# Fitting a nanobody to the helices of an NTF2 family protein

The site on this nuclear transport factor 2 (NTF2) family protein from Alphaproteobacteria mixes greasy helical surface with charged side chains. A nanobody must cover the nonpolar parts without stranding the charges away from water or a polar partner. All structures and binding effects here come from computation, not measurement.

Target sequence: MPSPSVLAAFVDLVHAGQFVEAYECFYAPSATVRENLEPPRVGLETLIAHERGVLARFKAVRGRAEAVLAAHDQVAINWVFEFDMGAGIVMTLEEMALQTWSGEKIVAERFYYDPAQMRPRGLEA

Starting nanobody: QVQLVESGGGLVRPGGSLRLSCAASGSTSGIYGTGWYRQAPGKQRELVARIFRDGSTTYADSVKGRFTISRDNAKNAVYLQMNSLKPEDTAVYYCNALVIDNGARLYWGQGTQVTVSS

A model of the two together, with the target as the first chain:
Amino acid sequence: MPSPSVLAAFVDLVHAGQFVEAYECFYAPSATVRENLEPPRVGLETLIAHERGVLARFKAVRGRAEAVLAAHDQVAINWVFEFDMGAGIVMTLEEMALQTWSGEKIVAERFYYDPAQMRPRGLEA
Amino acid sequence: QVQLVESGGGLVRPGGSLRLSCAASGSTSGIYGTGWYRQAPGKQRELVARIFRDGSTTYADSVKGRFTISRDNAKNAVYLQMNSLKPEDTAVYYCNALVIDNGARLYWGQGTQVTVSS
């Protein structure tokens, strides 16, 4: 199980928008990430390449942890992400991450979310 | 706060070697991991190698077997030995440190130029 300070540091990097750096600092080289029922992405360079592709499609990405729960070697995080598409259009994603840690590194992570949230927001009112 | 100073860059022929040094000063007790990044003209900055407090290391695939990261804790220094250099290794190399001290912060050095050319 990660120490409270290591876990807080991981969350701090995400809050600061340093998503690639969070992968580089806290994920094991062999780490896997899965979204819902899709096949997992495997290995740190694949994870980072995917993240860079996401970041390139949006003007900005912001994330905030609404809750962080840890027990044994697992961490569950309720994330809220905003994907700024420009022109006042924002897509919001609320999701749960379930992570497995080995010591101070994430070795596996799965995201659970309703895909219907992928509809852009920002023009309502 | 942490200050990072890089040195050891320069001009070298293909197949040559260089050793980069990153000296850390200031409040260094919280350093969790130190790494080398590089940025070539027109490209994104990319991780080259990182060494963590526990001694574990990570390398970019493009440098595995040619570059070695190492650390001297007594000097608060991290080194990148770069062997079998290629023209595509030409870039500005930056030292980076993750510090965990009542929160997480990333610190960057000013960079050192490495040029591999015949």
């Amino acid at each position: 199980m990660p120490s409270p300070s290591v876990l807080a540091a991981f969350v701090d990097l995400v809050h600061a928008g340093q998503f690639v750096e969070a992968y580089e600092c806290f994920y094991a080289p062999s780490a896997t990430v899965r979204e819902n029922l899709e096949p997992p992405r495997v290995g740190l360079e694949t994870l980072i390449a995917h993240e860079r592709g996401v970041l390139a499609r949006f003007k900005a990405v912001r994330g905030r942890a609404e809750a962080v729960l840890a027990a044994h070697d697992q961490v569950a995080i309720n994330w809220v992400f905003e994907f700024d598409m420009g022109a006042g259009i924002v897509m919001t994603l609320e999701e749960m991450a379930l992570q497995t840690w080995s010591g101070e590194k994430i070795v596996a992570e799965r995201f659970y979310y309703d895909p219907a949230q992928m509809r852009p927001r920002g023009l309502e009112a | 706060q942490v200050q990072l100073v890089e040195s050891g860059g320069g001009l070298v022929r293909p197949g040559g070697s260089l050793r980069l040094s990153c000296a850390a000063s200031g409040s260094t007790s919280g350093i969790y991991g130190t790494g080398w990044y590089r940025q070539a003209p027109g490209k994104q900055r990319e991780l080259v190698a990182r060494i963590f407090r526990d001694g574990s290391t990570t390398y970019a695939d493009s440098v595995k077997g040619r570059f070695t990261i190492s650390r001297d804790n007594a000097k608060n220094a991290v080194y990148l030995q770069m062997n079998s250099l290629k023209p595509e290794d030409t870039a500005v190399y930056y030292c980076n440190a993750l510090v965990i001290d009542n929160g997480a912060r990333l610190y960057w050095g000013q960079g050192t130029q490495v040029t591999v050319s015949s």

Numbering runs sequentially along each chain rather than by an antibody scheme. Residues belong to the nanobody unless marked as the target's. Each step is compared with the working design, the best so far.

## Step 1: G103N and A104I

These CDR3 edits are predicted to be very harmful and are dropped. Previously, G103 grazes target D12, while A104 lies against target A9 and L13 and hydrogen-bonds to D12 through its backbone. The variant cannot be placed reliably; branched isoleucine may crowd that close approach.

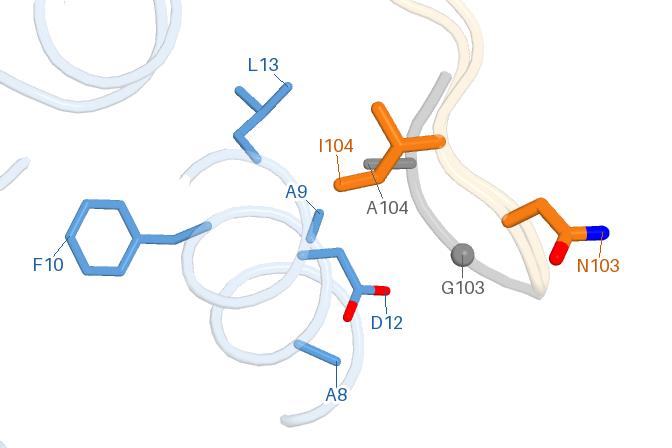
A104I and G103N beside target A9, D12 and L13, with old side chains gray, new ones orange and target residues blue. Each close-up shows one of several predicted models, with close polar atoms joined by dashes; the text goes by what most predictions agree on, which may be fewer bonds.

## Step 2: G103K and L106I

Predicted affinity increases, and this CDR3 pair enters the working design. K103, like glycine, only brushes target D12. I106 keeps leucine's contacts with target L13 and E21 but leaves Q18. Positive charge near the aspartate or a neater hydrophobic fit could be responsible.

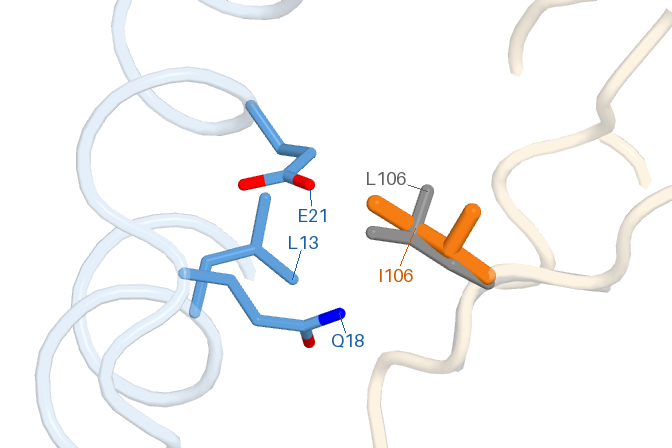
L106I with target L13, Q18 and E21.

## Step 3: G33S and T58N

The pair is predicted to be advantageous and is carried forward. In CDR1, S33 just reaches target C25, where glycine had no consistent partner. In CDR2, N58 settles against target P29, whereas threonine only skimmed P29 and L44. R50 also gains contact with target C25, suggesting closer seating overall.

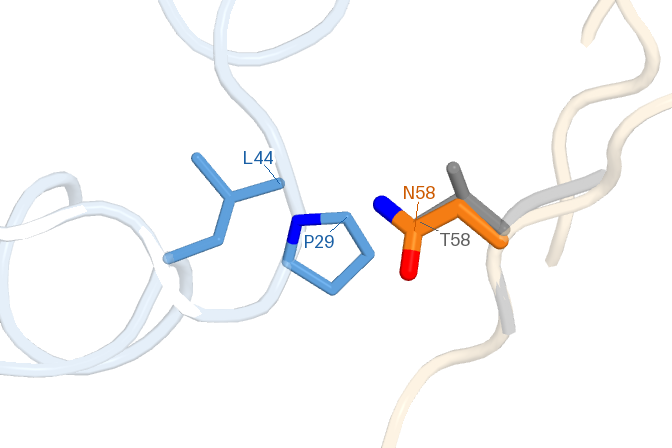
T58N with target P29 and L44.

## Step 4: R50H and F52H

Predicted affinity is far lower with these CDR2 histidines, so neither stays. R50 and F52 both covered target C25, with F52 also meeting target K105. No trustworthy complex emerges. Histidine, shorter than arginine and more polar than phenylalanine, may cover the cysteine poorly.

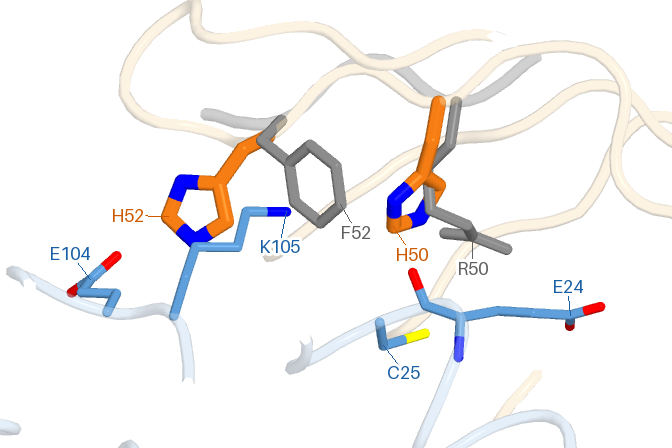
F52H and R50H near target E24, C25 and K105.

## Step 5: F52L and I100L

This variant is predicted to bind much worse and is discarded. It removes the ring touching target C25 and K105 and reshapes the CDR3 side chain against target A9. Its placement is uncertain, but preserving hydrophobicity alone appears insufficient.

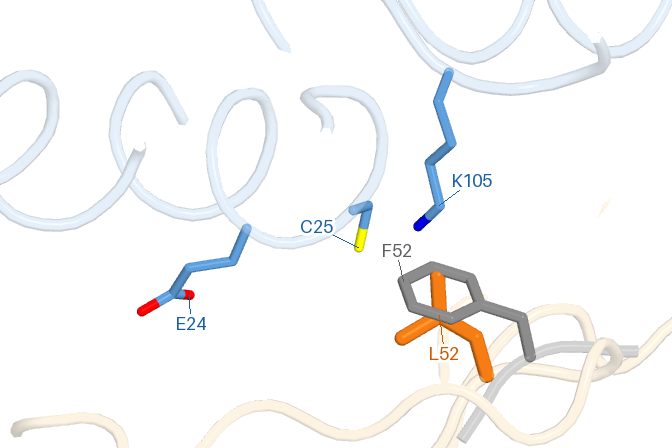
F52L near target E24, C25 and K105.

## Step 6: N58T and I106P

Predicted affinity decreases sharply; the working design stands. T58 again only skims target P29 and L44, and P106 exchanges target L13 and E21 for a faint touch on Q18. Y32 shifts its hydrogen bond to the backbone of target E104, and D54 approaches that like charge. Proline may distort CDR3 while uncovering the helices.

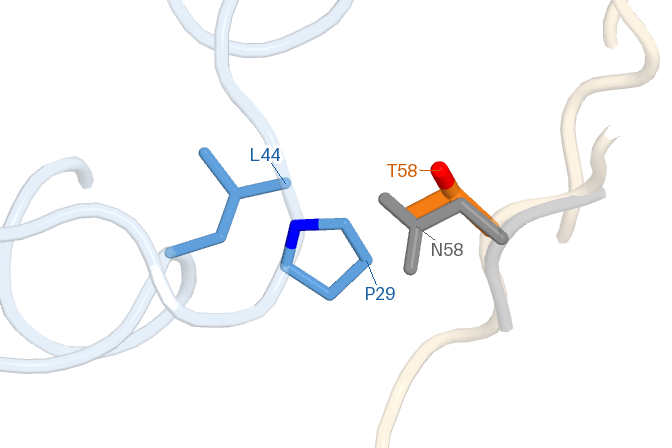
N58T with target P29 and L44.

## Step 7: Y32R and S33T

These CDR1 edits are predicted to be severely damaging and are rejected. Y32 touched target V6 and hydrogen-bonded to target E104; R32 forms a salt bridge with E104 but leaves V6. T33 grazes target C25 as serine did, while F52 loses it. The ion pair seemingly cannot repay the lost nonpolar contact.

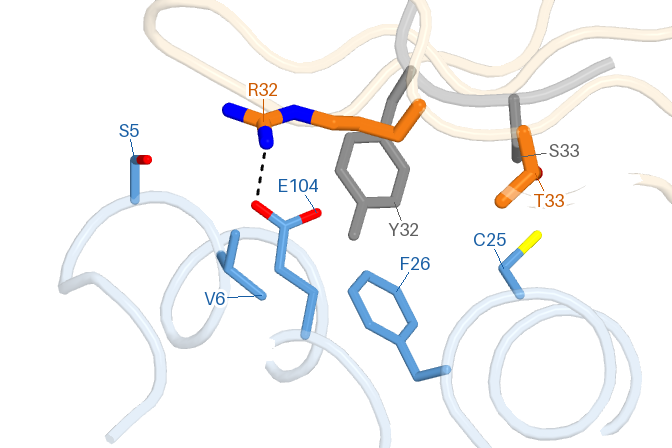
Y32R and S33T near target V6, C25 and E104.

## Step 8: F52W and R53N

With this CDR2 pair the nanobody is predicted to bind better, and it becomes the working design. W52 retains the contacts with target C25 and K105 and adds a hydrogen bond to C25's backbone, which phenylalanine's ring cannot donate. Y32 rests less on target E104. Neither residue at 53 engages the target consistently, so tryptophan is the likelier contributor.

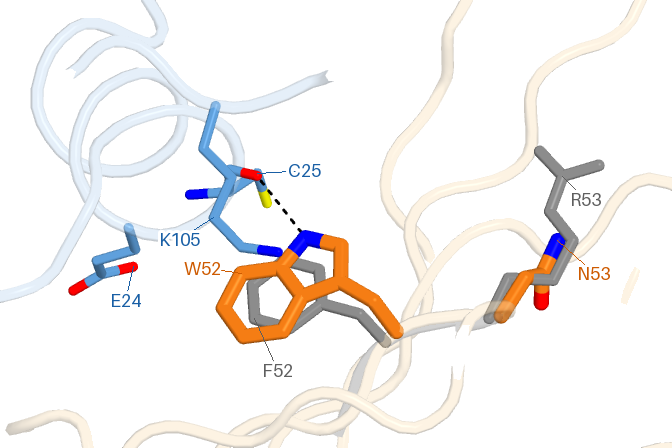
F52W and R53N near target E24, C25 and K105.

## Step 9: R50I and S56W

Predicted affinity falls steeply, and both CDR2 edits are abandoned. R50 lay against target C25, and S56 hydrogen-bonded to target K105. The new complex is too uncertain to read, though losing arginine's reach or replacing a small hydroxyl with a bulky ring could matter.

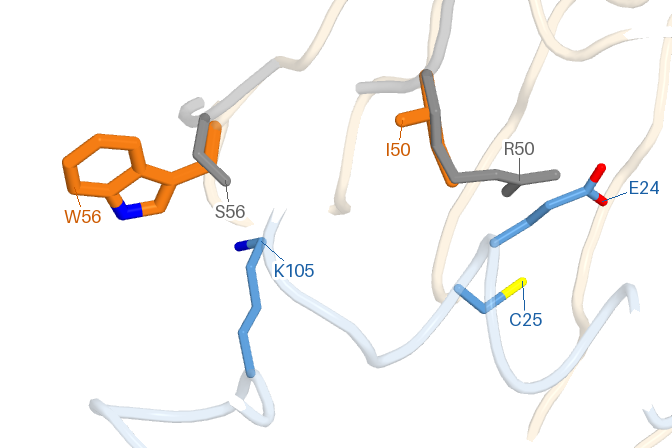
R50I and S56W near target E24, C25 and K105.

## Step 10: Y32F and R50Y

The combination is predicted to be strongly harmful and is set aside. F32 touches target V6 and E104 but lacks the hydroxyl for tyrosine's hydrogen bond. Y50 meets target C25 as arginine did, and I100 gains target S5. With nonpolar contact preserved, the missing bond or positive charge may explain the drop.

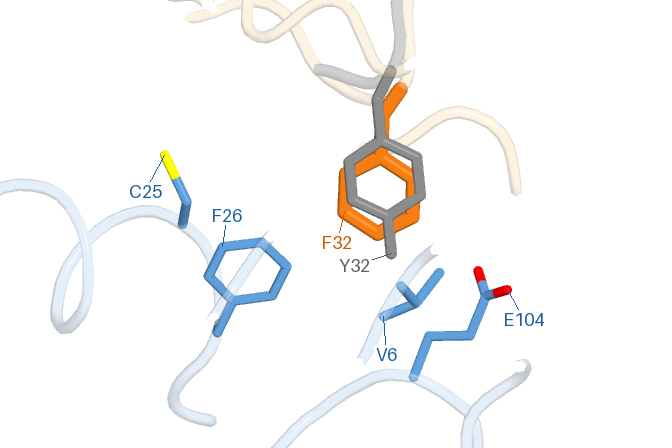
Y32F with target V6, C25, F26 and E104.

## Step 11: N53R and I106F

Predicted affinity is much lower, leaving the working design unchanged. R53 gains a salt bridge with target E104, and F106 extends beyond target L13 and E21 to Q18 and C25. However, the backbone hydrogen bonds from R45 to target R52 and from A104 to target D12 disappear, and Y32's bond moves to target E104's backbone. The larger ring may wedge the partners out of register.

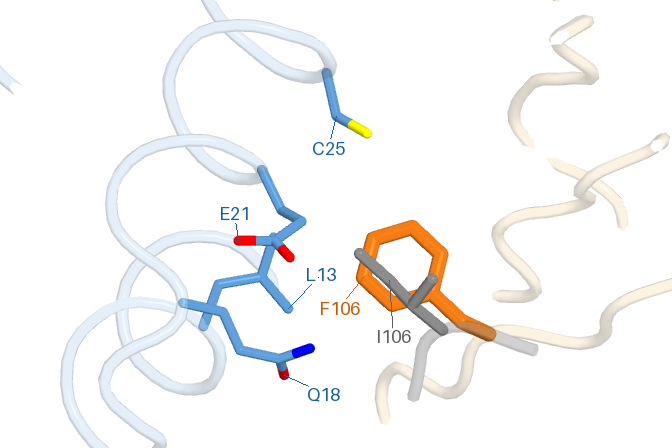
I106F with target L13, Q18, E21 and C25.

## Step 12: L98F and A104L

These CDR3 edits are predicted to be highly damaging and are not kept. L98 sat among target L13, C25 and F26, and A104 against target A9 and D12. No dependable arrangement is found; either enlargement could overfill its space.

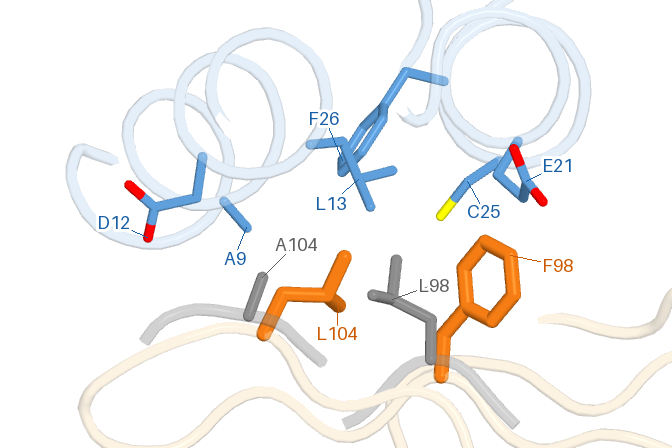
A104L and L98F near target A9, D12, L13, C25 and F26.

## Step 13: D54V and S56A

Predicted affinity decreases, so this CDR2 pair is dropped. Neither aspartate nor valine at 54 holds a lasting contact. A56 cannot make serine's hydrogen bond to target K105, the most evident candidate for the loss.

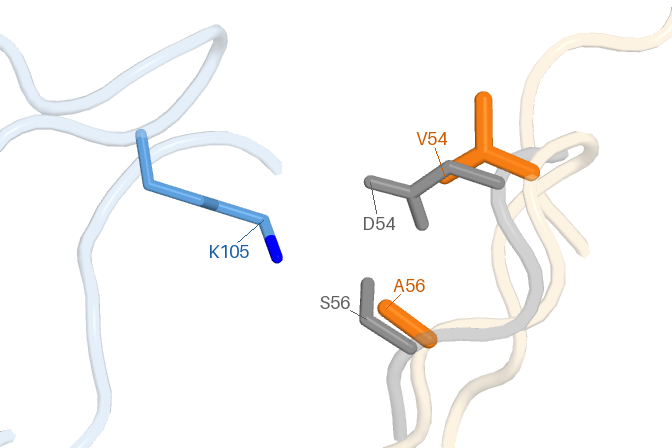
S56A and D54V near target K105.

## Step 14: W52D and A104R

The variant is predicted to bind far worse and is rejected. D52 forms a salt bridge with target K105 but gives up target C25, and S56 loses its bond to K105. R104 leaves target A9 and D12, which the nanobody's R105 now touches. Complementary charges appear to be poor substitutes for close fit here.

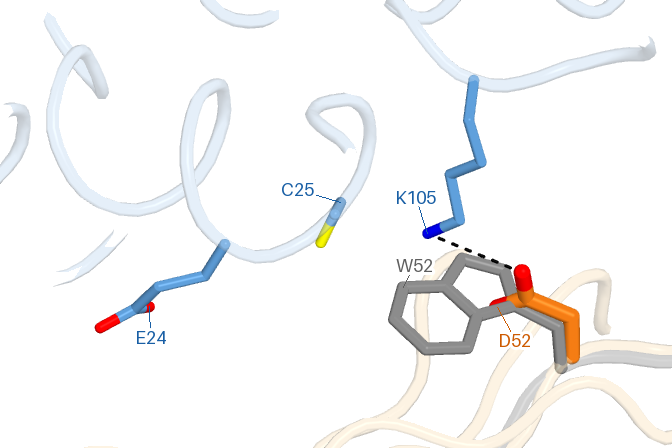
W52D with target E24, C25 and K105.

## Step 15: W52F and K103G

Restoring these starting residues is predicted to be harmful; both reversions are discarded. F52 still meets target C25 and K105 but loses the bond to C25's backbone. G103 brushes target D12 as lysine did, while A104 sits less closely against it. This supports W52, K103 or both.

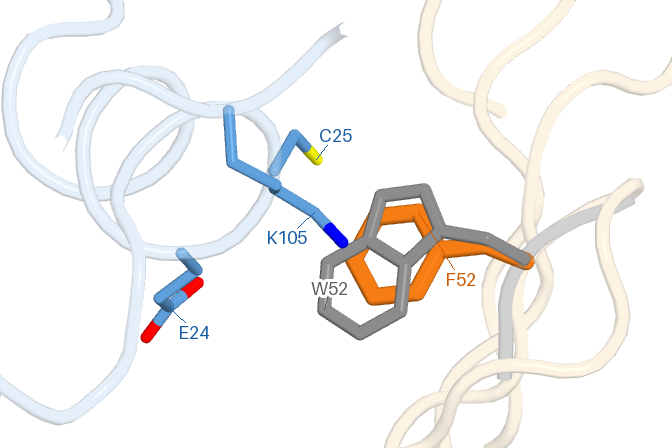
W52F with target E24, C25 and K105.

## Step 16: A104K and I106Y

Predicted affinity is greatly reduced, and neither edit is retained. K104 loses target A9 and D12, including the backbone hydrogen bond. Y106 keeps target E21 but trades L13 for C25. The nanobody's R105 reaches target A9, hinting that the larger side chains displace CDR3.

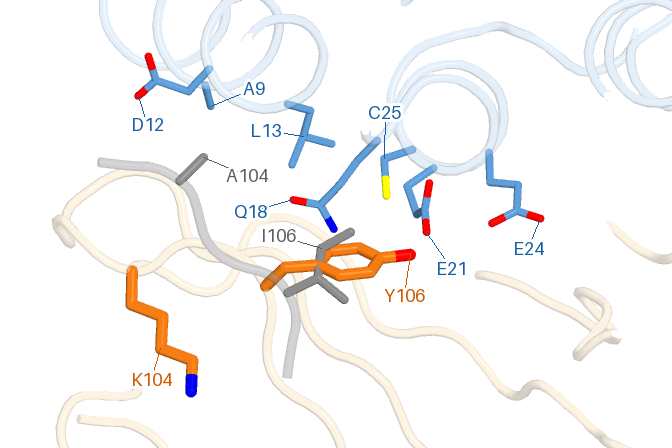
I106Y and A104K near target A9, D12, L13, E21 and C25.

## Step 17: Y32S and A104S

This variant is predicted to bind worse, so the working design stays. S32 is apparently too short to reach target V6 or E104. S104 keeps target A9 but loses D12 and the backbone bond. Either loss could contribute.

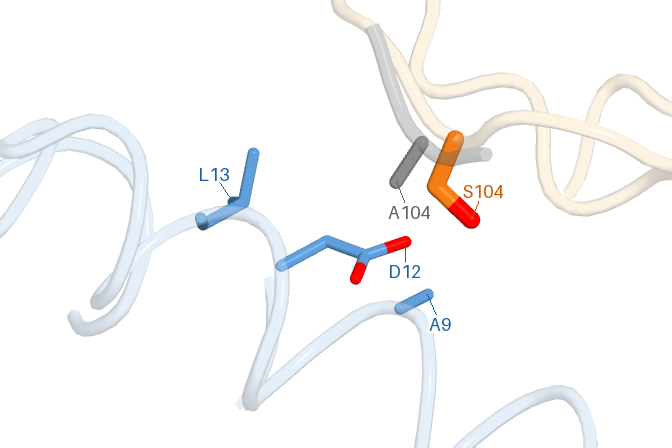
A104S with target A9, D12 and L13.

## The final design

The best design comes from step 8 and carries G33S, F52W, R53N, T58N, G103K and L106I. Its interface is modelled with confidence, and it is predicted to bind far better than the start.

Final nanobody: QVQLVESGGGLVRPGGSLRLSCAASGSTSGIYSTGWYRQAPGKQRELVARIWNDGSTNYADSVKGRFTISRDNAKNAVYLQMNSLKPEDTAVYYCNALVIDNKARIYWGQGTQVTVSS

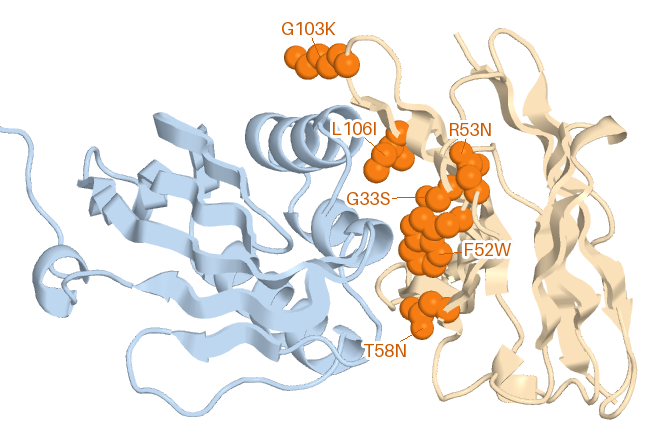
The final complex, with the target pale blue, the nanobody pale orange and side chains that differ from the start as orange spheres.

## What this target wants

Because edits came in pairs, individual preferences remain inferences. The predictions favor compact aliphatic CDR3 residues against the helices: L98 at target L13, C25 and F26, I100 at target A9, and I106 at target L13 and E21. Alanine suits 104, where the backbone bonds to target D12.

Nearby, they favor rings that also donate hydrogen bonds: Y32 for target V6 and E104, and W52 for target C25 and K105. Long R50 helps cover target C25, small polar S56 bonds to target K105, and N58 rests on target P29. The framework supplies Y37 and L47 at target E24, Q44 and R45 at target R52, and D61 at target E45, though these go untested.

The predictions argue against bulk at 104, proline or aromatic rings at 106, removing the hydroxyls at 32 and 56, and trading the rings at 32 and 52 for salt bridges.